Researcher: The target is ribonuclease P protein component from Eubacteriales: MKFRAIRENHLYQKAYAKGKRAVMPSVAVYLLPDYAAKRLAKAHPAKQTVNRIGLTVSKKLGGAVVRSRTRRILREGLRTLMKERPMKTGFLIVIAARAAALPKKSTEIRRELEVAFEKLGMFK

The starting nanobody, numbered sequentially, is: QVQLQESGGGLVQPGGSLRLSCAASGRLSGNIEVSWFRQAPGKEREFVATANWRTGEAFYADSVQGRFTVSRDNAKNTVYLQMNSLKPEDTAVYYCAIEIFRPGRGIDVYWGQGTQVTVSS

Predicted complex (target, then binder):
Amino acid sequence: MKFRAIRENHLYQKAYAKGKRAVMPSVAVYLLPDYAAKRLAKAHPAKQTVNRIGLTVSKKLGGAVVRSRTRRILREGLRTLMKERPMKTGFLIVIAARAAALPKKSTEIRRELEVAFEKLGMFK
Amino acid sequence: QVQLQESGGGLVQPGGSLRLSCAASGRLSGNIEVSWFRQAPGKEREFVATANWRTGEAFYADSVQGRFTVSRDNAKNTVYLQMNSLKPEDTAVYYCAIEIFRPGRGIDVYWGQGTQVTVSS
């Protein structure tokens, strides 16, 4: 199953303001329906819908190297989770690193993401 | 702008207890998470505990589960880390952090300066 990056800044802001939220020790996950994806699925029923994913790390958590590493462990945790457990599609998903993510490994992040997506009802 | 000050560190024998405080200057309102971290010499900073300011829901690192407890005093604008059954491995500088979840903006983060805890006979 493919996913795409969130490319528009206003969609991050919308997810923060209106999305359902699951807060874990190292990550906060925001979930918002993606109405553009829903509209496309209606026009092209044979084509699979996808999720759009945003991974964010605040500048207050560290410099560019720290933030890049942190974003990488979020991405790897998510990638491995999605590989093992099918998820619903057609959503905007923002994953924000918390301070506790800085010393973590991707396997720890994956476990937290699994609990968060379970709480959000995102597994098939 | 929130400023944090940890206190309550010191020297304690193995098996002993300490209570660390993290006092915030400024109003704490909204959806807030408070976290404790520690850093031993030559090691990377590690997560100790986090707790929701309003609900008290908490998560602990496996290494401290059952020995450490987070609590708060709203009137004093202060969070505590109660550390029991201390071990030499708990020796570190302890830091608190406050995370404020803001609508439309994500997470604001504030760090304290740290307090030393030494567990030795």

All structures and binding outcomes here are predicted from models, not measured.

What does p.Gly104Pro do in the binder's CDR3, where glycine grazes target Gln13, Tyr16 and Ala17?

Modeller: The modelled interface improves, making this the parent sequence. Proline packs against target Gln13, while binder Glu57 gains a salt bridge to target Lys119. The ring may steady the loop.

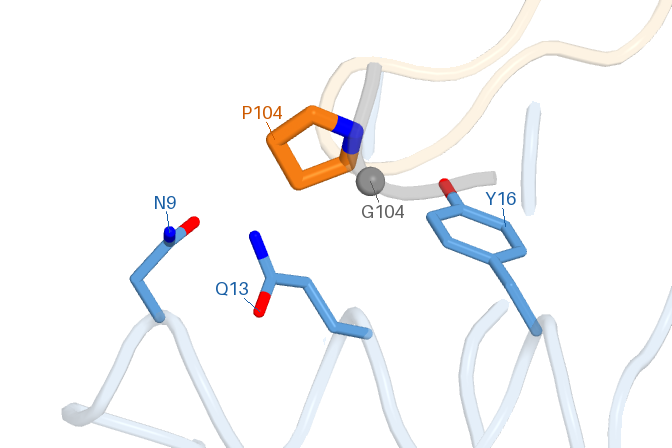
p.Gly104Pro near target Asn9, Gln13 and Tyr16, with the old side chain gray, the new orange and target residues blue. Only one of the repeated predictions is pictured each time, with dashes for its possible hydrogen bonds; the text follows the consensus of the predictions, so the two can differ.

Researcher: What about p.Phe59Leu, p.Gly106Arg and p.Ile107Val? In CDR2, Phe59 covers target Met24 and Pro25. In CDR3, Gly106 brushes target Tyr16, while Ile107 contacts target Ser58, Ala96 and Arg98.

Modeller: The modelled interface deteriorates sharply. No reliable pose emerges, so the cause is unresolved.

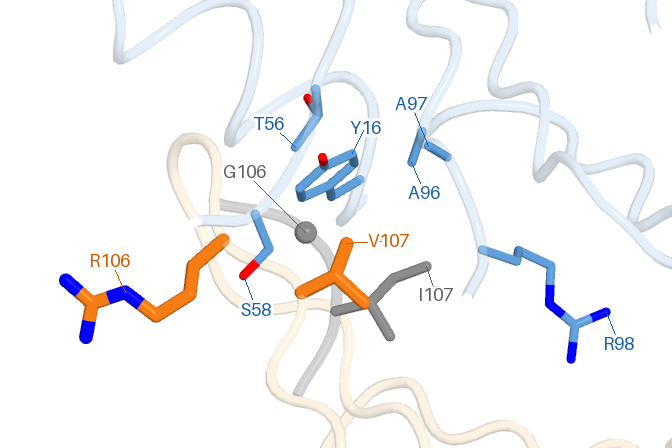
p.Ile107Val and p.Gly106Arg near target Tyr16, Ser58, Ala96 and Arg98.

Researcher: And p.Glu99Gln? This CDR3 glutamate forms a salt bridge with target Arg98 and hydrogen-bonds to target Ala99's backbone.

Modeller: A severe deterioration follows, with no dependable model of the interface. Glutamine is similar in size but neutral, so the negative charge probably matters.

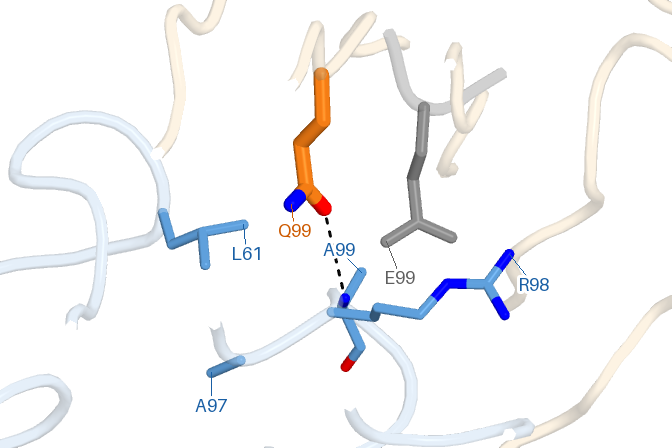
p.Glu99Gln near target Arg98 and Ala99.

Researcher: Take p.Asn31Tyr, p.Ile107Thr and p.Asp108Glu. CDR1's Asn31 rests on target Arg21, Ile107 lies against target Ala96 and Arg98, and Asp108 skims target Lys60.

Modeller: Together they make the modelled interface deteriorate greatly, leaving its placement uncertain. Polar threonine may suit the Ala96 contact poorly, but its effect isn't isolated.

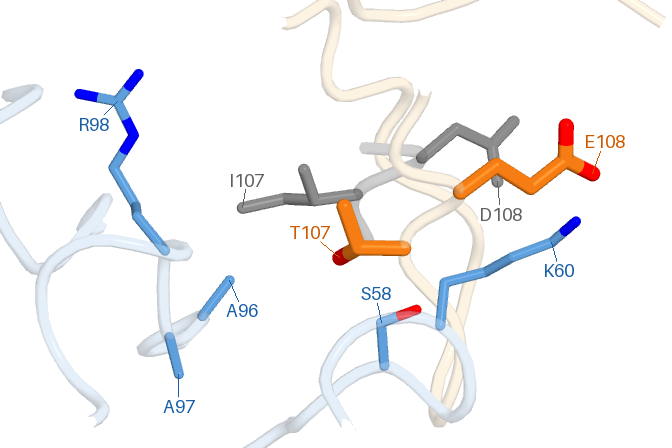
p.Ile107Thr and p.Asp108Glu near target Lys60, Ala96 and Arg98.

Researcher: How does p.Pro104Asn fare, replacing the ring against target Gln13?

Modeller: The modelled interface deteriorates. Asparagine only grazes target Gln13 and Tyr16. Binder Pro103 gains a backbone hydrogen bond to target Ala17 but leaves target Tyr16, and the bridge to target Lys119 disappears. The loop probably settles differently.

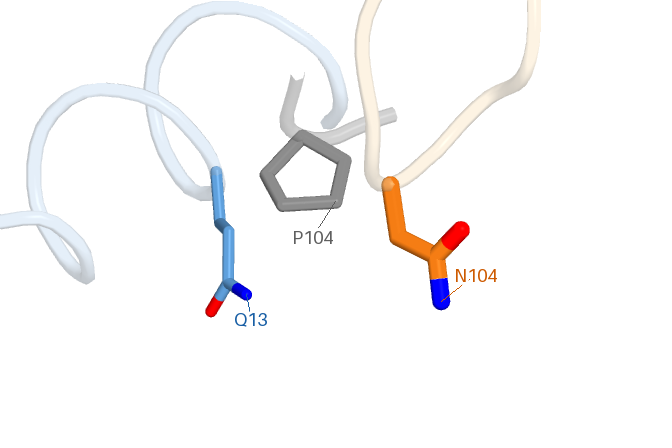
p.Pro104Asn beside target Gln13.

Researcher: Consider p.Phe59Tyr, p.Glu99Asp and p.Asp108Tyr, at residues touching target Met24 and Pro25, Arg98 and Ala99, and Lys60, respectively.

Modeller: Here the modelled interface deteriorates heavily. The binder shifts: Tyr59 merely brushes target Lys104, and Tyr108 finds no steady partner. Asp99 retains glutamate's contacts, so that salt bridge alone seems insufficient.

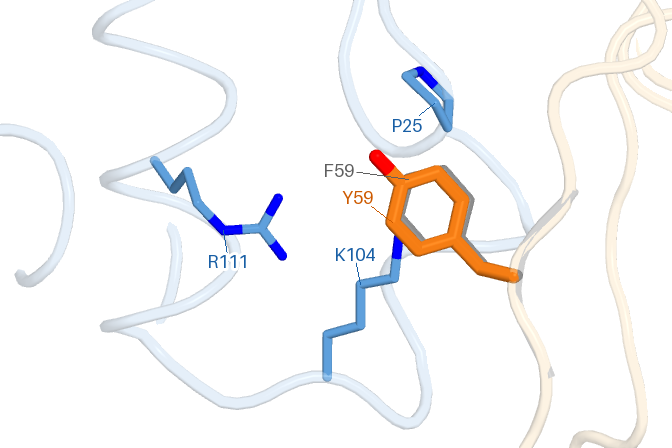
p.Phe59Tyr with target Pro25, Lys104 and Arg111.

Researcher: What of p.Val34Pro, p.Pro104Gly and p.Val109Pro? CDR1's Val34 has no steady target contact, Pro104 meets target Gln13, and CDR3's Val109 meets target Leu61.

Modeller: This design improves the modelled interface and becomes the parent sequence. Pro34 remains out of contact, Gly104 skims the target, and Pro109 keeps Leu61. Binder Pro103 gains packing with target Tyr12 and Gln13, though binder Glu33 loses its bridge to target Arg98. Redistributed loop stiffness may help, but no mutation earns individual credit.

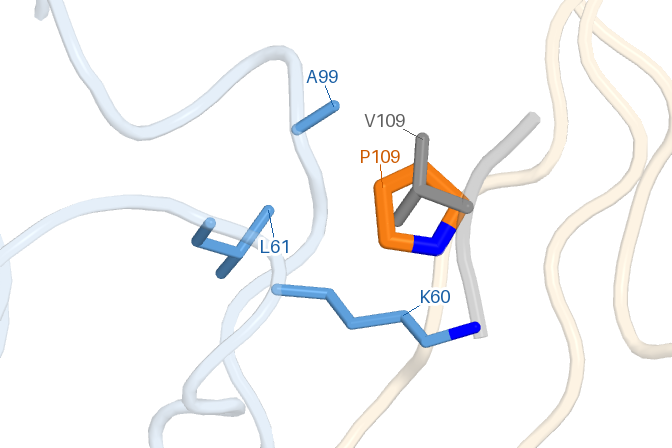
p.Val109Pro near target Lys60, Leu61 and Ala99.

Researcher: Suppose we combine p.Asn31Tyr, p.Phe59Asp and p.Phe101Arg. Asn31 now grazes target Arg21, Phe59 covers target Met24 and Pro25, and CDR3's Phe101 sits against target Tyr16, Tyr30 and Ala96.

Modeller: The modelled interface deteriorates. Tyr31 reaches target Tyr16 and Ala17, Asp59 bridges to target Arg21 and Lys119, and Arg101 hydrogen-bonds to target Tyr30. However, framework Phe37 leaves target Ala99 and Ala100. The new polar contacts may not repay the lost nonpolar packing.

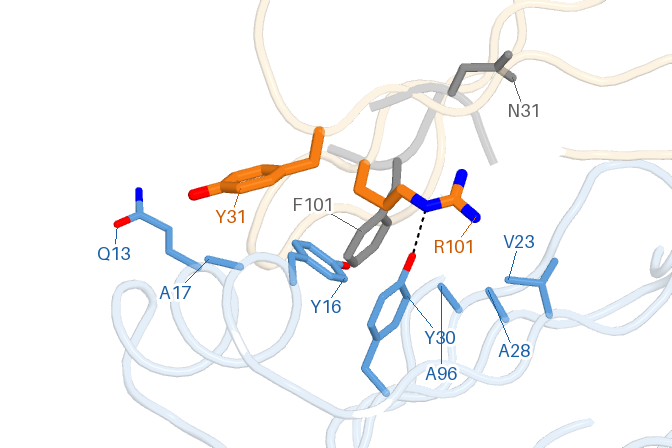
p.Phe101Arg and p.Asn31Tyr near target Tyr16, Ala17, Tyr30 and Ala96.

Researcher: What happens with p.Ile32Leu, p.Ser35Ala and p.Thr50Val? Ile32 lightly touches target Arg21, Ala28, Tyr30 and Arg98. Both CDR1's Ser35 and CDR2's Thr50 hydrogen-bond to that Arg98.

Modeller: There is a large deterioration in the modelled interface. Leu32 packs against target Arg98 and Val50 retains threonine's contact with target Pro25, but both hydrogen bonds vanish. Removing the hydroxyls probably leaves the arginine short of polar partners.

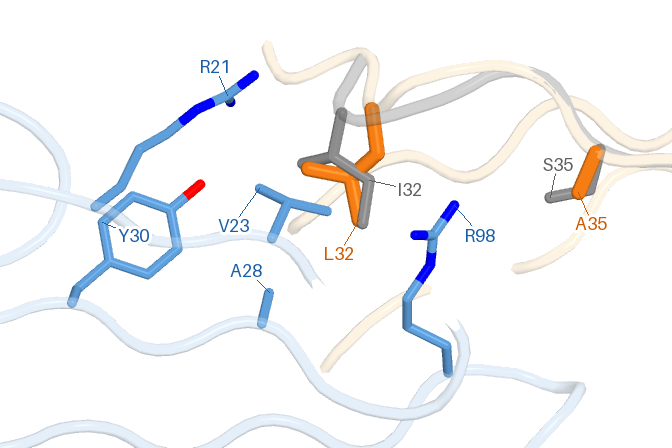
p.Ile32Leu and p.Ser35Ala near target Arg21, Tyr30 and Arg98.

Researcher: And p.Glu57Leu, at the CDR2 residue paired with target Lys119?

Modeller: The modelled interface deteriorates markedly. The binder sits differently, and leucine has no lasting target contact. That charge pair may help orient the binder.

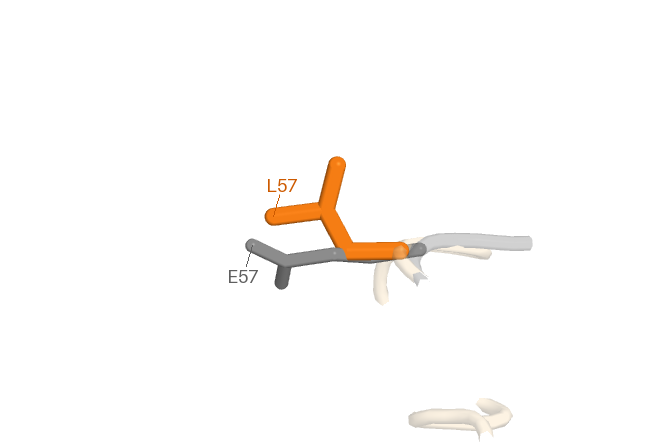
p.Glu57Leu, with no target residue close enough to draw.

Researcher: How about p.Ile32Tyr, p.Pro34Gln and p.Phe101Met? Ile32 skims the target around Arg98, Pro34 has no steady contact, and Phe101 meets target Tyr16, Tyr30 and Ala96.

Modeller: With these, the modelled interface improves, giving a new parent sequence. Tyr32 makes no steady contact, Gln34 brushes target Arg98, and Met101 keeps phenylalanine's partners. Flexible, nonpolar methionine plausibly suits that patch, but the contacts don't explain the gain.

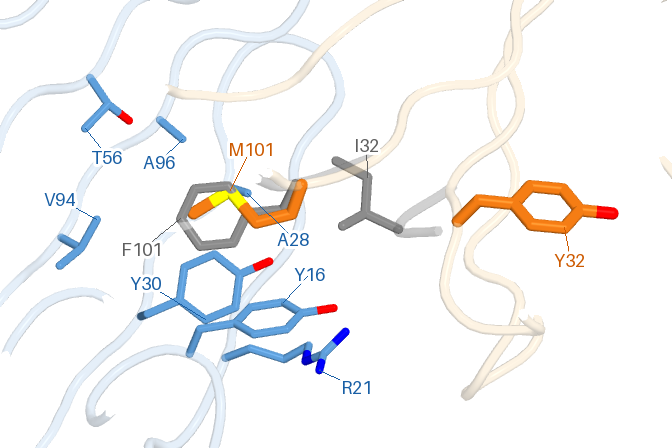
p.Phe101Met and p.Ile32Tyr near target Tyr16, Tyr30 and Ala96.

Researcher: Take p.Phe59Trp, p.Pro103Thr and p.Gly104Val. Phe59 covers target Met24 and Pro25, binder Pro103 rests on target Gln13 and Tyr16, and Gly104 grazes target Asn9, Tyr12 and Thr56.

Modeller: The modelled interface deteriorates substantially. Trp59 moves to target Lys104, while Thr103 and Val104 only skim target Arg21. Added bulk or an altered loop could be responsible.

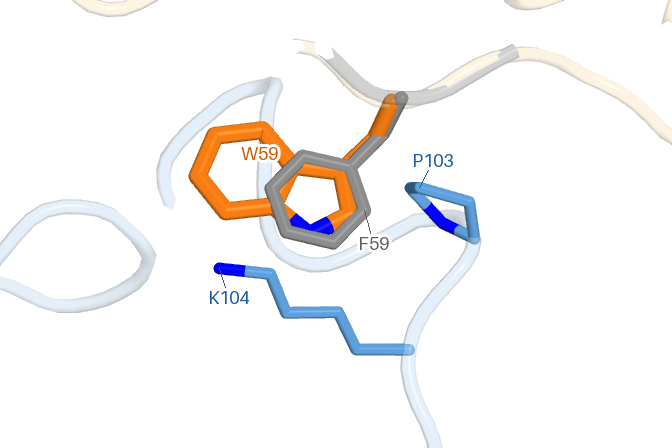
p.Phe59Trp beside target Pro103 and Lys104.

Researcher: What follows from p.Asn52Tyr, p.Arg105Thr and p.Gly106His? CDR2's Asn52 brushes target Val23, Arg105 shares a backbone hydrogen bond with target Ser58, and Gly106 skims target Thr56 and Ser58.

Modeller: A steep deterioration of the modelled interface. In a different pose, Tyr52 meets target Pro25, Thr105 hydrogen-bonds to target Tyr30, and His106 meets target Tyr16. CDR3 may no longer fit beside target Ser58.

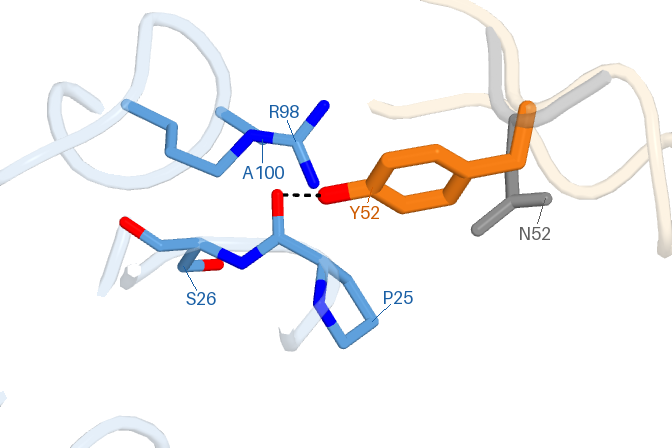
p.Asn52Tyr near target Pro25, Ser26, Arg98 and Ala100.

Researcher: And p.Glu33Gly, p.Gly106Asp and p.Tyr110Thr? CDR1's Glu33 lies against target Val23 and Arg98, Gly106 is by target Thr56 and Ser58, and CDR3's Tyr110 grazes target Lys60.

Modeller: The modelled interface deteriorates badly. The binder is repositioned, with Gly33 just reaching target Arg98, Asp106 against target Tyr16, and Thr110 out of contact. Lost packing and loop crowding could both contribute.

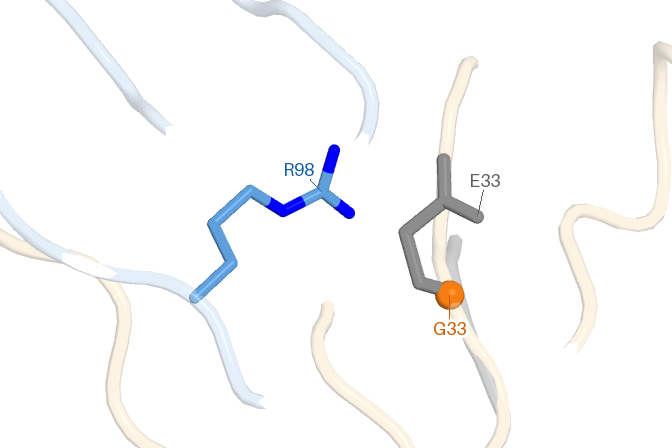
p.Glu33Gly beside target Arg98.

Researcher: Consider p.Ser35Lys, p.Gly106Leu and p.Ile107Glu, at residues touching target Arg98, Thr56 and Ser58, and Ala96, respectively.

Modeller: The modelled interface deteriorates drastically, with no trustworthy pose. Lysine beside arginine and glutamate against alanine are plausible mismatches, though neither is isolated.

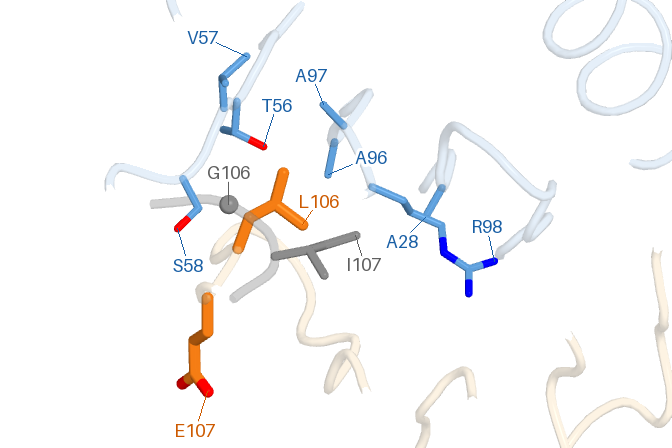
p.Gly106Leu and p.Ile107Glu near target Thr56, Ser58 and Ala96.

Researcher: What about p.Gly106Asn alone, again at the glycine skimming target Thr56 and Ser58?

Modeller: It makes the modelled interface deteriorate sharply. Asparagine packs against target Tyr16 and hydrogen-bonds to target Tyr30, but in another pose. Every design replacing this glycine fares poorly, suggesting that the loop needs its smallness or backbone freedom.

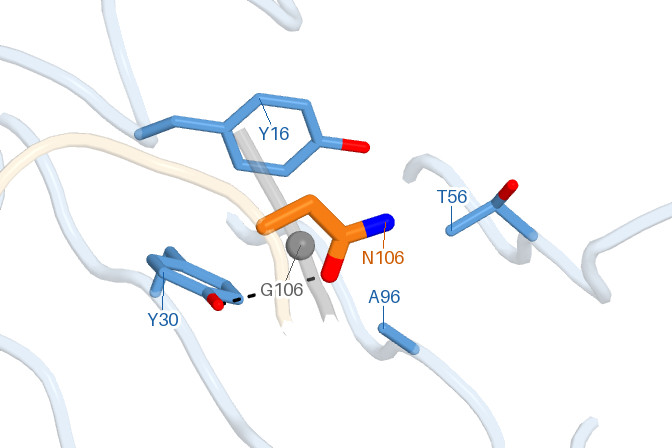
p.Gly106Asn near target Tyr16, Tyr30, Thr56 and Ala96.

Researcher: Which design is best overall?

Modeller: The one carrying p.Ile32Tyr, p.Val34Gln, p.Phe101Met and p.Val109Pro relative to the start, with a greatly improved modelled interface: QVQLQESGGGLVQPGGSLRLSCAASGRLSGNYEQSWFRQAPGKEREFVATANWRTGEAFYADSVQGRFTVSRDNAKNTVYLQMNSLKPEDTAVYYCAIEIMRPGRGIDPYWGQGTQVTVSS

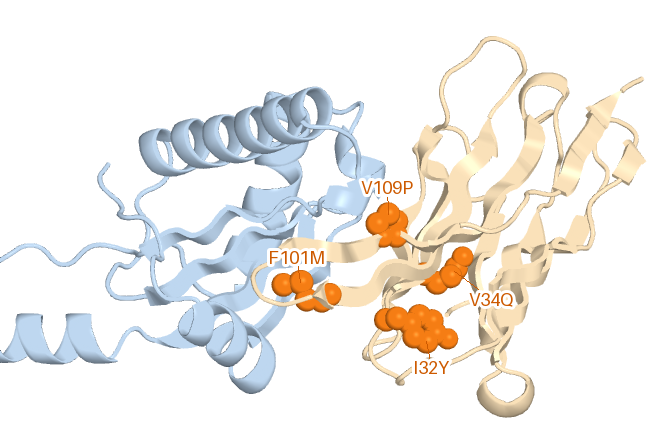
The final complex, with the target pale blue, the binder pale orange and side chains differing from the start as orange spheres.

Researcher: What does this target want from a binder?

Modeller: The predictions favor surrounding target Arg98 with an acid at binder position 99 and hydroxyls at 35 and 50, and pairing binder Glu57 with target Lys119.

They also favor nonpolar packing: binder Phe59 on target Met24 and Pro25, Met101 on target Tyr16, Tyr30 and Ala96, and Ile107 on that same alanine. Binder Pro103 meets target Gln13 and Tyr16, Pro109 meets target Lys60 and Leu61, and framework Phe37, Phe47 and Trp111 cover target Ala99 and Ala100.

Single mutations argue against neutralizing binder Glu57 or Glu99, or enlarging Gly106. Combined mutations caution, less conclusively, against replacing Phe59 or Ile107, or trading nonpolar packing for extra salt bridges.